# Reading an antibody interface on a Pedobacter thiol:disulfide interchange protein

The starting design was an antibody Fv set against a Pedobacter thiol:disulfide interchange protein.

Target: MHAKTSGIRFIANMLPVAIKQAKASKKYIFVDAYADWCGPCKLLKSSTFADLQVSTFFNSHFVNVAIDMEKGGGIALAEDWDIQAYPTLLILDSTGKVVFRSVGFLRPKELLEFGRQGLNR

Starting Fv: VH: EVQLQQSGPELVKPGASVKISCKASGYTFTKFDMNWMKQSPEKSLEWIGEINPDSGKTTDNQKFKAKATLTVDKSSSTAYMQLKSLTSEDSAVYYCARLDLAYWGQGTSVTVSS VL: DIVLTQSPASLAVSLGQRATISCRASESFVGKDADWVQWYQQKPGQPPKVLIYAVSKLESGVPARFSGSGSGTDFSLNIHPVEEDDIAMYFCQQWYKYTLTFGGGTKLEIK

Folding the sequences together gives this model.
């Protein structure tokens, strides 16, 4: 009964799970491509991803997944997506194809605009 | 309003230890890592380390690993830094600062004299 | 380890003119970390105050006469026009993997 979901709800590292859910719900996928040492990535988690308007919008419109690009399956994904810097924010269609990306930290208004633009792809 | 309130100045003898506190208010303490910085008299800034207040996990500057220990008390929203085996080279102003480095404590002066 | 070299160490500028402070990183971490340089103002007896984050983004409440630019290893802070209130120390700072580093500082004075 404890509501602890102030913030974007992320699937951790499991892109195949995110794709399966996105296909079932006909939603786009939002990807937080990060590394655990990345300060701006930690700041996104603490600030932008916790914003109420951001979390409401992303939780309703996307399947959200956060992937450590330097661990496990994230290593191969970093190569496949040509990740050049952290954070990289991606929007995938329900088949897992990248349709939109942004490199670097975004504040809540910027991330909302990114998400809105991604839905038009 | 985000505030970081540090404990008061310390005057100590060589070889002693001090524990500096940094009490956070105006935000959810466990959501932001806490950083510690040293500013020596010539005004250079050095990063000591950071602590994740939710897990207690630290990332330390190797230079300070033997000198400084970072801890938190979640129940009081307070971060601590203990400095041990003090020498005159440890005389400085020490700051806590939130992860985004936009909110800093007021500083704690530590003076080590014989 | 990254070394941030600020220049000049001291700068005297007439009111209304432009001050430019340089920050050079000893190496670039291109492809692993989006460029992140912060600029701080510090007045005597006070903690540093952030002016610019993420190279060029203005912190809330900071006057538009402050601006940041750069990429790779070369970054700068510009103040135009310089006002009396701008007398302070200025620092750059960068995240590099698990570490934070600060530049040595630049003292700005009005001549």
């Amino acid at each position: 009964m404890h509501a602890k979901t102030s913030g974007i709800r992320f699937i951790a590292n499991m892109l195949p799970v995110a794709i399966k859910q996105a296909k079932a719900s006909k939603k786009y996928i939002f990807v937080d491509a990060y590394a655990d040492w990345c300060g701006p990535c930690k700041l996104l988690k603490s600030s932008t991803f916790a914003d109420l308007q951001v979390s409401t919008f992303f939780n309703s419109h996307f399947v959200n997944v956060a992937i450590d690009m330097e661990k496990g399956g994230g290593i191969a994904l970093a190569e496949d997506w040509d990740i050049q810097a952290y954070p990289t924010l991606l929007i995938l269609d329900s088949t897992g194809k990248v349709v939109f990306r942004s490199v670097g930290f975004l504040r809540p208004k910027e991330l909302l605009e990114f998400g809105r633009q991604g839905l038009n792809r | 309003e985000v505030q970081l309130q540090q404990s008061g100045p310390e005057l100590v003898k060589p070889g002693a230890s001090v524990k500096i506190s940094c009490k956070a208010s105006g935000y959810t303490f466990t959501k932001f890592d806490m950083n510690w910085m040293k500013q020596s008299p010539e005004k250079s800034l050095e990063w000591i380390g950071e602590i994740n207040p939710d897990s207690g996990k630290t990332t330390d500057n190797q230079k300070f690993k033997a000198k400084a220990t970072l801890t938190v008390d979640k129940s009081s929203s307070t971060a601590y830094m203990q400095l041990k085996s003090l020498t005159s080279e440890d005389s400085a102003v020490y700051y806590c600062a939130r992860l985004d480095l936009a909110y800093w404590g007021q500083g704690t002066s530590v003076t080590v004299s014989s | 380890d990254i070394v941030l070299t600020q220049s000049p160490a001291s700068l005297a500028v007439s009111l209304g003119q432009r001050a430019t402070i340089s920050c050079r990183a000893s190496e670039s971490f291109v492809g692993k970390d989006a460029d992140w340089v912060q600029w701080y103002q510090q007045k005597p007896g006070q903690p540093p105050k952030v002016l610019i984050y993420a190279v060029s983004k203005l912190e809330s409440g900071v006057p538009a006469r402050f601006s940041g630019s750069g990429s790779g290893t070369d970054f700068s802070l510009n103040i135009h026009p310089v006002e009396e209130d701008d007398i302070a120390m200025y620092f750059c700072q960068q995240w590099y993997k698990y570490t934070l580093t600060f530049g040595g500082g630049t003292k700005l004075e009005i001549k």

Numbering is sequential along each chain; binder residues carry VH or VL, and unprefixed residues are the target's. All structures and binding outcomes here were computed, not measured.

VH lay against the helical stretch from K42 to S47, with VH D33 and VH E50 forming salt bridges to K42. VL covered W37 and P40, hydrogen-bonded to the backbone at Q84 and Y86, and reached across F105 to R107 and E110.

## 1. VH K31Y and VH L99Y

VH K31 made a backbone hydrogen bond to S46, and VH L99 rested against K42 and L43. Predicted affinity after these edits turned out far lower, and they were dropped. The variant could not be placed reliably, so crowding of the helix by the tyrosines was only a guess.

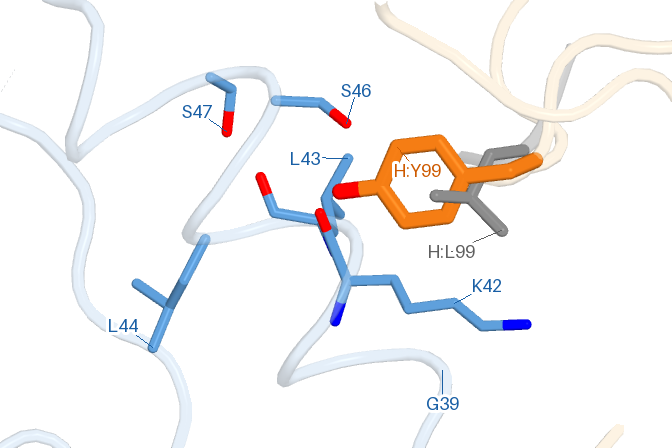
VH L99Y overlaid on the earlier pose near K42, L43 and S46, with the old side chain gray, the new one orange and target residues blue. Dashes in these pictures mark polar contacts in a single prediction; a bond that most other predictions lack is treated as absent in the text.

## 2. VH F32Y and VL D33G

VH F32 lay against L43, S46 and S47, while VL D33 touched W37. Modelled recognition was essentially intact, and the working design stayed as it was. The tyrosine hydrogen-bonded to the S46 backbone but left L43, and the glycine only grazed W37 and Y86. Gains and losses may have cancelled.

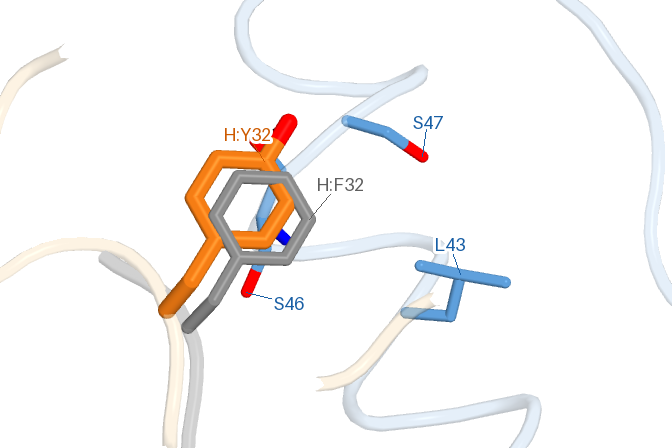
VH F32Y beside L43, S46 and S47.

## 3. VH F32M and VL Y98R

VH F32 again gave up its ring, along with VL Y98, which hydrogen-bonded to D36 and leaned on W37. Against the working design, this variant ranked lower for predicted binding and was set aside. No dependable pose emerged; flexible chains perhaps substituted poorly for aromatic surfaces.

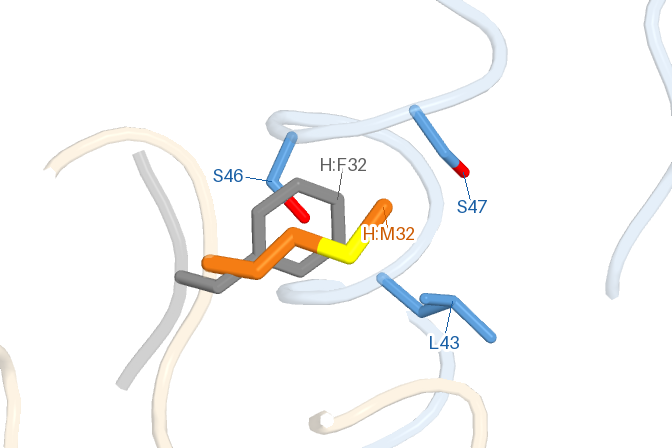
VH F32M with L43, S46 and S47.

## 4. VL K32R and VL D33S

VL K32 made main-chain hydrogen bonds with Q84 and Y86, and VL D33 touched W37. The pair made for a better predicted binder and became the working design. The arginine lay along I83 through Y86, hydrogen-bonding to the I83 backbone and to Y86, while the serine stayed against W37. The guanidinium's reach and hydrogen-bond donors probably suited this loop, though removing the aspartate could also have helped.

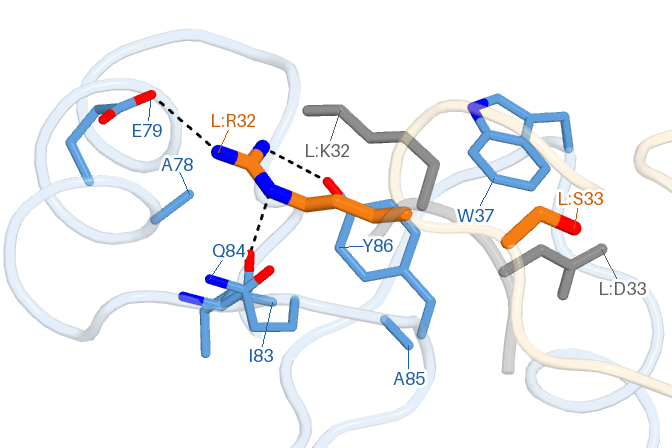
VL K32R and VL D33S near W37 and the I83 to Y86 loop.

## 5. VL K97M and VL Y98V

Both original side chains rested on W37. The variant's modelled grip loosened, and it was not kept. Both replacements still met W37, joined by VL F29, so the contacts explained little. Valine may have covered the indole less well than tyrosine.

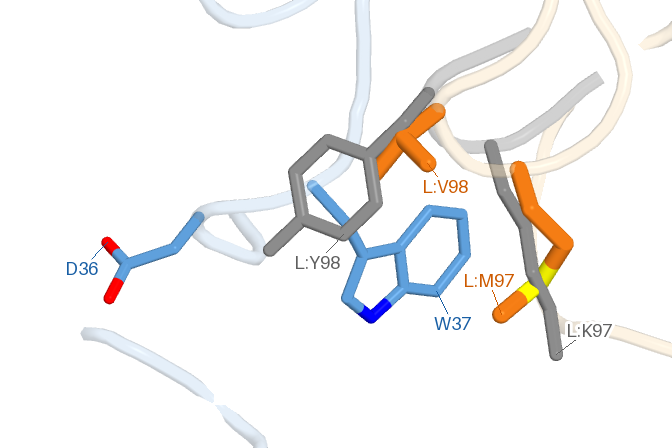
VL Y98V and VL K97M beside D36 and W37.

## 6. VH L99Q and VL D35Y

VH L99 touched K42 and L43, whereas VL D35 had no steady partner. Predicted affinity came out higher, and both edits were carried forward.

The glutamine kept L43 and hydrogen-bonded to S46. The tyrosine lay against V103 and G104 and made a main-chain hydrogen bond with Y86. Nearby, VL S33 left W37 and took over the main-chain bond to Y86 from VL R32, VL A34 reached P40, and VH K31 lost its bond to S46. Either the polar match at the helix or the newly covered surface could have supplied the gain.

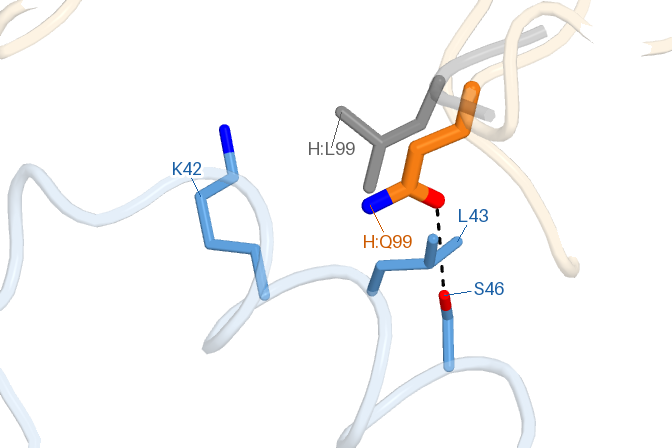
VH L99Q with K42, L43 and S46.

## 7. VL R32V and VL W95H

VL R32 bonded to the I83 backbone and lay against I83, Q84 and Y86; VL W95 covered G39 and P40. Computed recognition was far poorer, and the edits were discarded. Valine touched Q84 through Y86 but lost I83, histidine offered G39 and P40 a smaller ring, and VH F32 slipped off S46. The lost hydrogen bond and reduced cover plausibly both mattered.

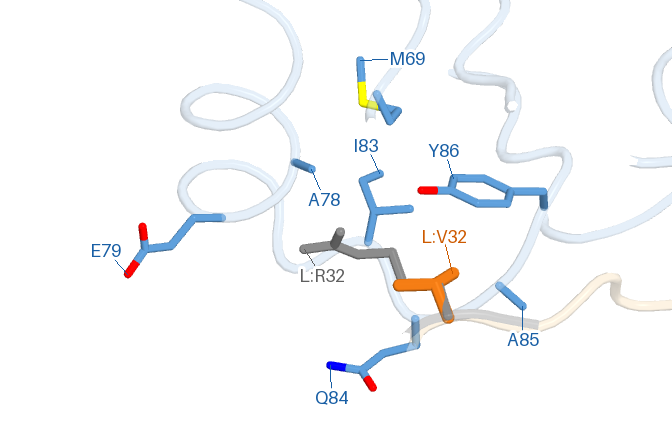
VL R32V beside I83, Q84, A85 and Y86.

## 8. VL R32W and VL W95L

These edits replaced the same arginine at I83 and tryptophan over G39 and P40. The variant ranked far below the working design for predicted binding and went no further. Its pose was uncertain, but extra bulk at VL 32 evidently could not make up for whatever the pair had lost.

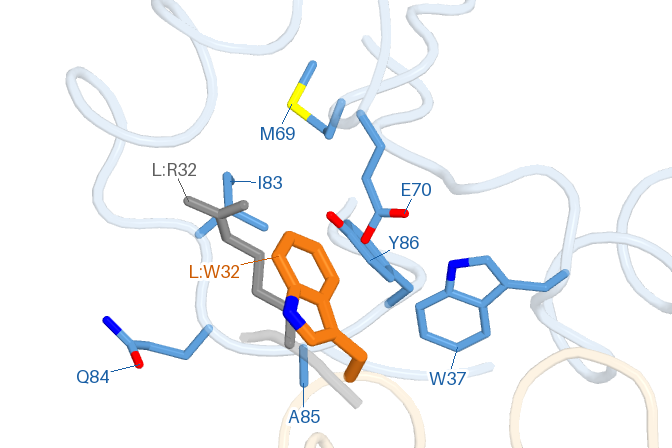
VL R32W overlaid on the earlier pose near W37, I83, Q84 and Y86.

## 9. VL W36Y and VL K97I

VL W36, a framework residue, touched P40, L43 and F105, and VL K97 touched W37. The result was a roughly unchanged predicted binder, so the working design stood. Tyrosine kept P40 and F105 but not L43, and isoleucine kept W37. VL Y98 gained a main-chain bond with W37, while VL Y35 lost G104. The lysine's charge seemed dispensable here.

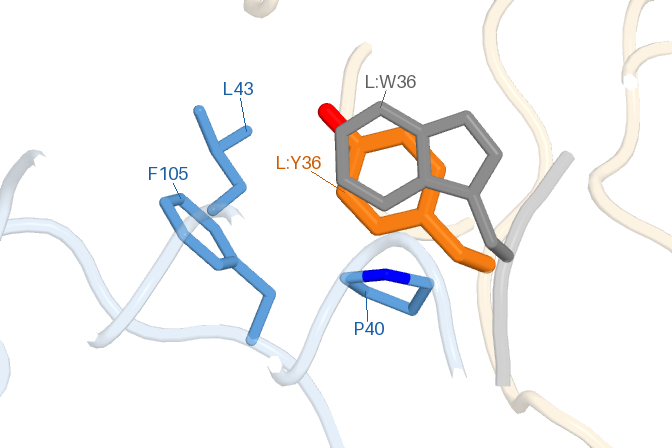
VL W36Y among P40, L43 and F105.

## 10. VH E50W and VL R32M

VH E50 formed a salt bridge with K42, and VL R32 bonded to the I83 backbone. The modelled grip weakened, and neither edit was retained. Tryptophan lay against K42, and methionine against W37, I83, Q84 and Y86. Both kept contact without the polar bonds, suggesting that packing alone was not enough at one or both sites.

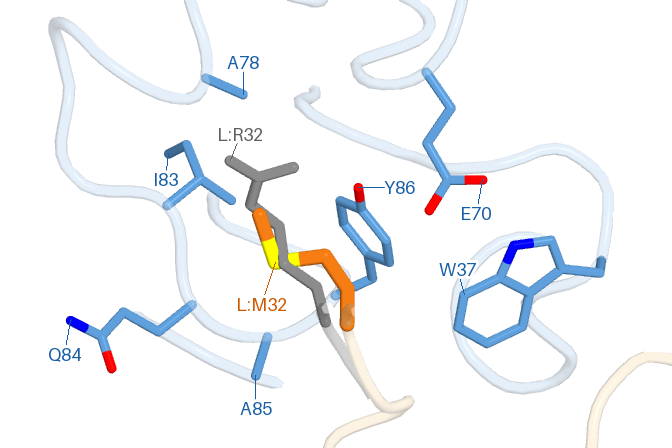
VL R32M near W37, I83, Q84 and Y86.

## 11. VH D100P and VL R32T

VH D100 touched L43, and VL R32 ran along the I83 loop. Predicted affinity fell steeply, leaving the working design in place. With no trustworthy pose, the cause stayed open: proline may have distorted CDR-H3, and threonine lacked arginine's reach.

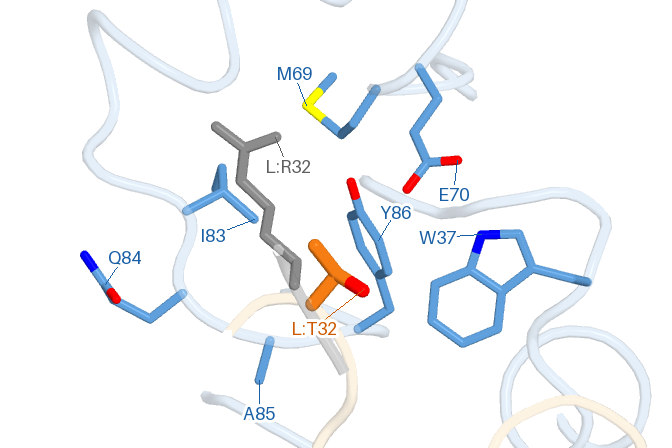
VL R32T with I83, Q84, A85 and Y86.

## 12. VL K97D and VL Y98H

The lysine and tyrosine both lay against W37. Modelled recognition was poorer, and the variant was dropped. Histidine stayed on W37, but aspartate hardly reached it, and VH F32 lost S46. A short carboxylate was probably a poor partner for the indole.

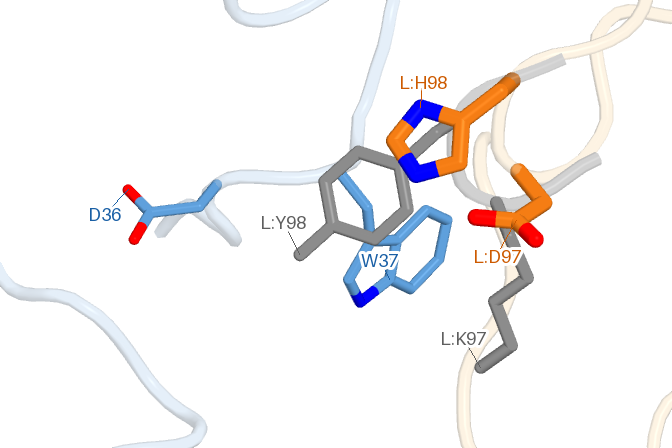
VL Y98H and VL K97D beside D36 and W37.

## 13. VL S33G and VL K97R

VL S33 made a main-chain bond with Y86, and VL K97 touched W37. This variant ranked below the working design for predicted binding and was not adopted. Both interactions survived, so the contacts offered no explanation.

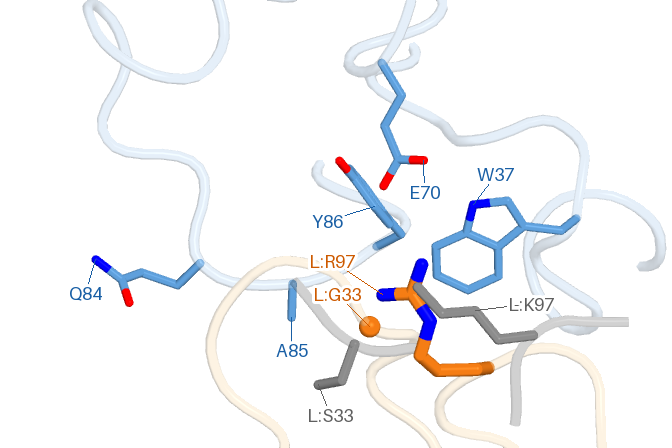
VL S33G and VL K97R near W37 and Y86.

## 14. VL A54V and VL E59D

VL A54 only brushed F105, and framework residue VL E59 formed a salt bridge with R107. The edits made for a better predicted binder and entered the working design. Valine settled against F105, and aspartate kept the salt bridge. VL K57 regained its hydrogen bond to the F105 backbone, while VL Y53 left that residue. A snugger nonpolar fit was a likely reason, though neither edit was tried alone.

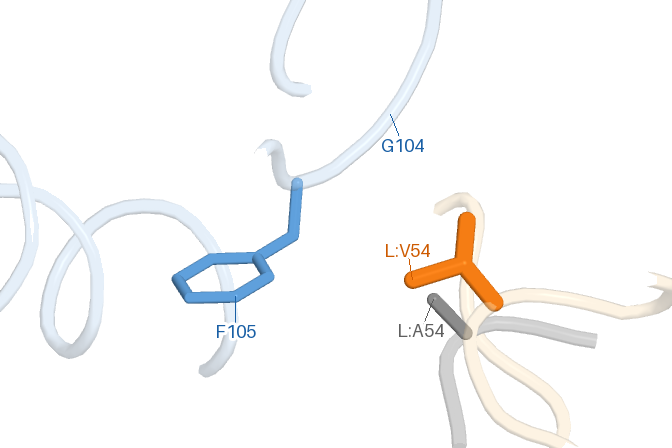
VL A54V beside G104 and F105.

## 15. VL R32F and VL Y53S

VL R32 held the I83 backbone, while VL Y53 lay against R107 and E110 and hydrogen-bonded to the latter. The modelled grip loosened greatly, and the edits were rejected. No reliable pose was found; phenylalanine could not have made arginine's side-chain bond, and serine was probably too short to stand in for tyrosine.

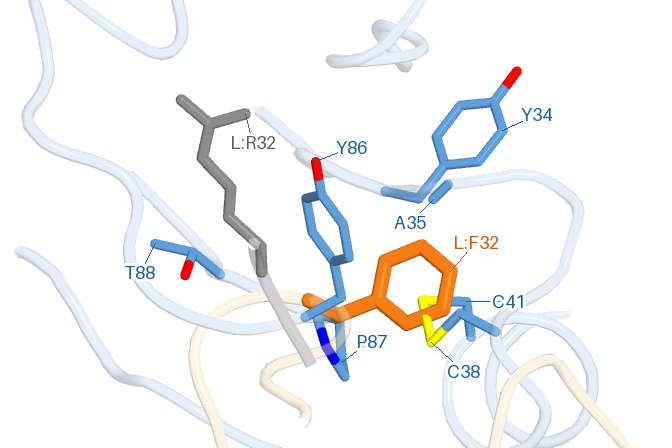
VL R32F overlaid on the earlier pose near Y86 and P87.

## The final design and what the target wanted

Variant 14 was the best overall, with a confidently modelled interface and far better predicted binding than the start. It carried VH L99Q and VL K32R, D33S, D35Y, A54V and E59D.

Final Fv: VH: EVQLQQSGPELVKPGASVKISCKASGYTFTKFDMNWMKQSPEKSLEWIGEINPDSGKTTDNQKFKAKATLTVDKSSSTAYMQLKSLTSEDSAVYYCARQDLAYWGQGTSVTVSS VL: DIVLTQSPASLAVSLGQRATISCRASESFVGRSAYWVQWYQQKPGQPPKVLIYVVSKLDSGVPARFSGSGSGTDFSLNIHPVEEDDIAMYFCQQWYKYTLTFGGGTKLEIK

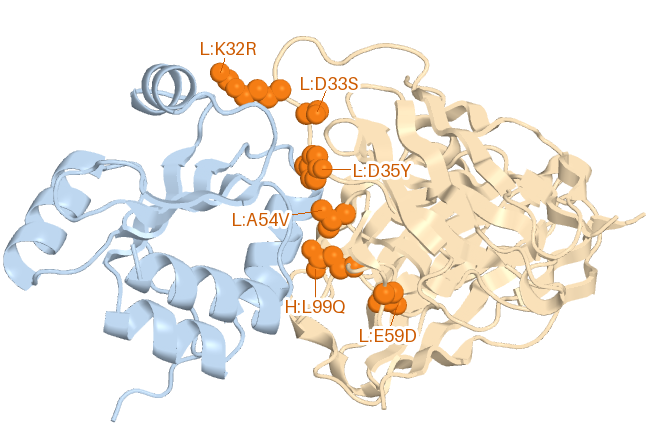
The final complex, with the target pale blue, the binder pale orange and side chains changed from the start as orange spheres.

Edits always came in pairs, so preferences at single positions remained inferences. At the I83 to Y86 loop, the predictions favored arginine at VL 32, with serine at VL 33 and tyrosine at VL 35 bonding through the main chain. They favored large aromatics at VL 95 over G39 and P40 and at VL 98 against W37, an aromatic at VL 36, and valine at VL 54 against F105.

Along the helix, the favored design had an aromatic at VH 32, glutamine at VH 99 for S46, and acids at VH 33 and VH 50 for K42. At the far edge, VL D59 paired with R107, and VL Y53 and VL K57 held E110.

The predictions argued against replacing VL R32, shrinking VL W95 or VL Y98, and trading polar bonds for packing alone. Tyrosine at VH 99, proline at VH 100 and serine at VL 53 each appeared only in a variant predicted to bind far worse.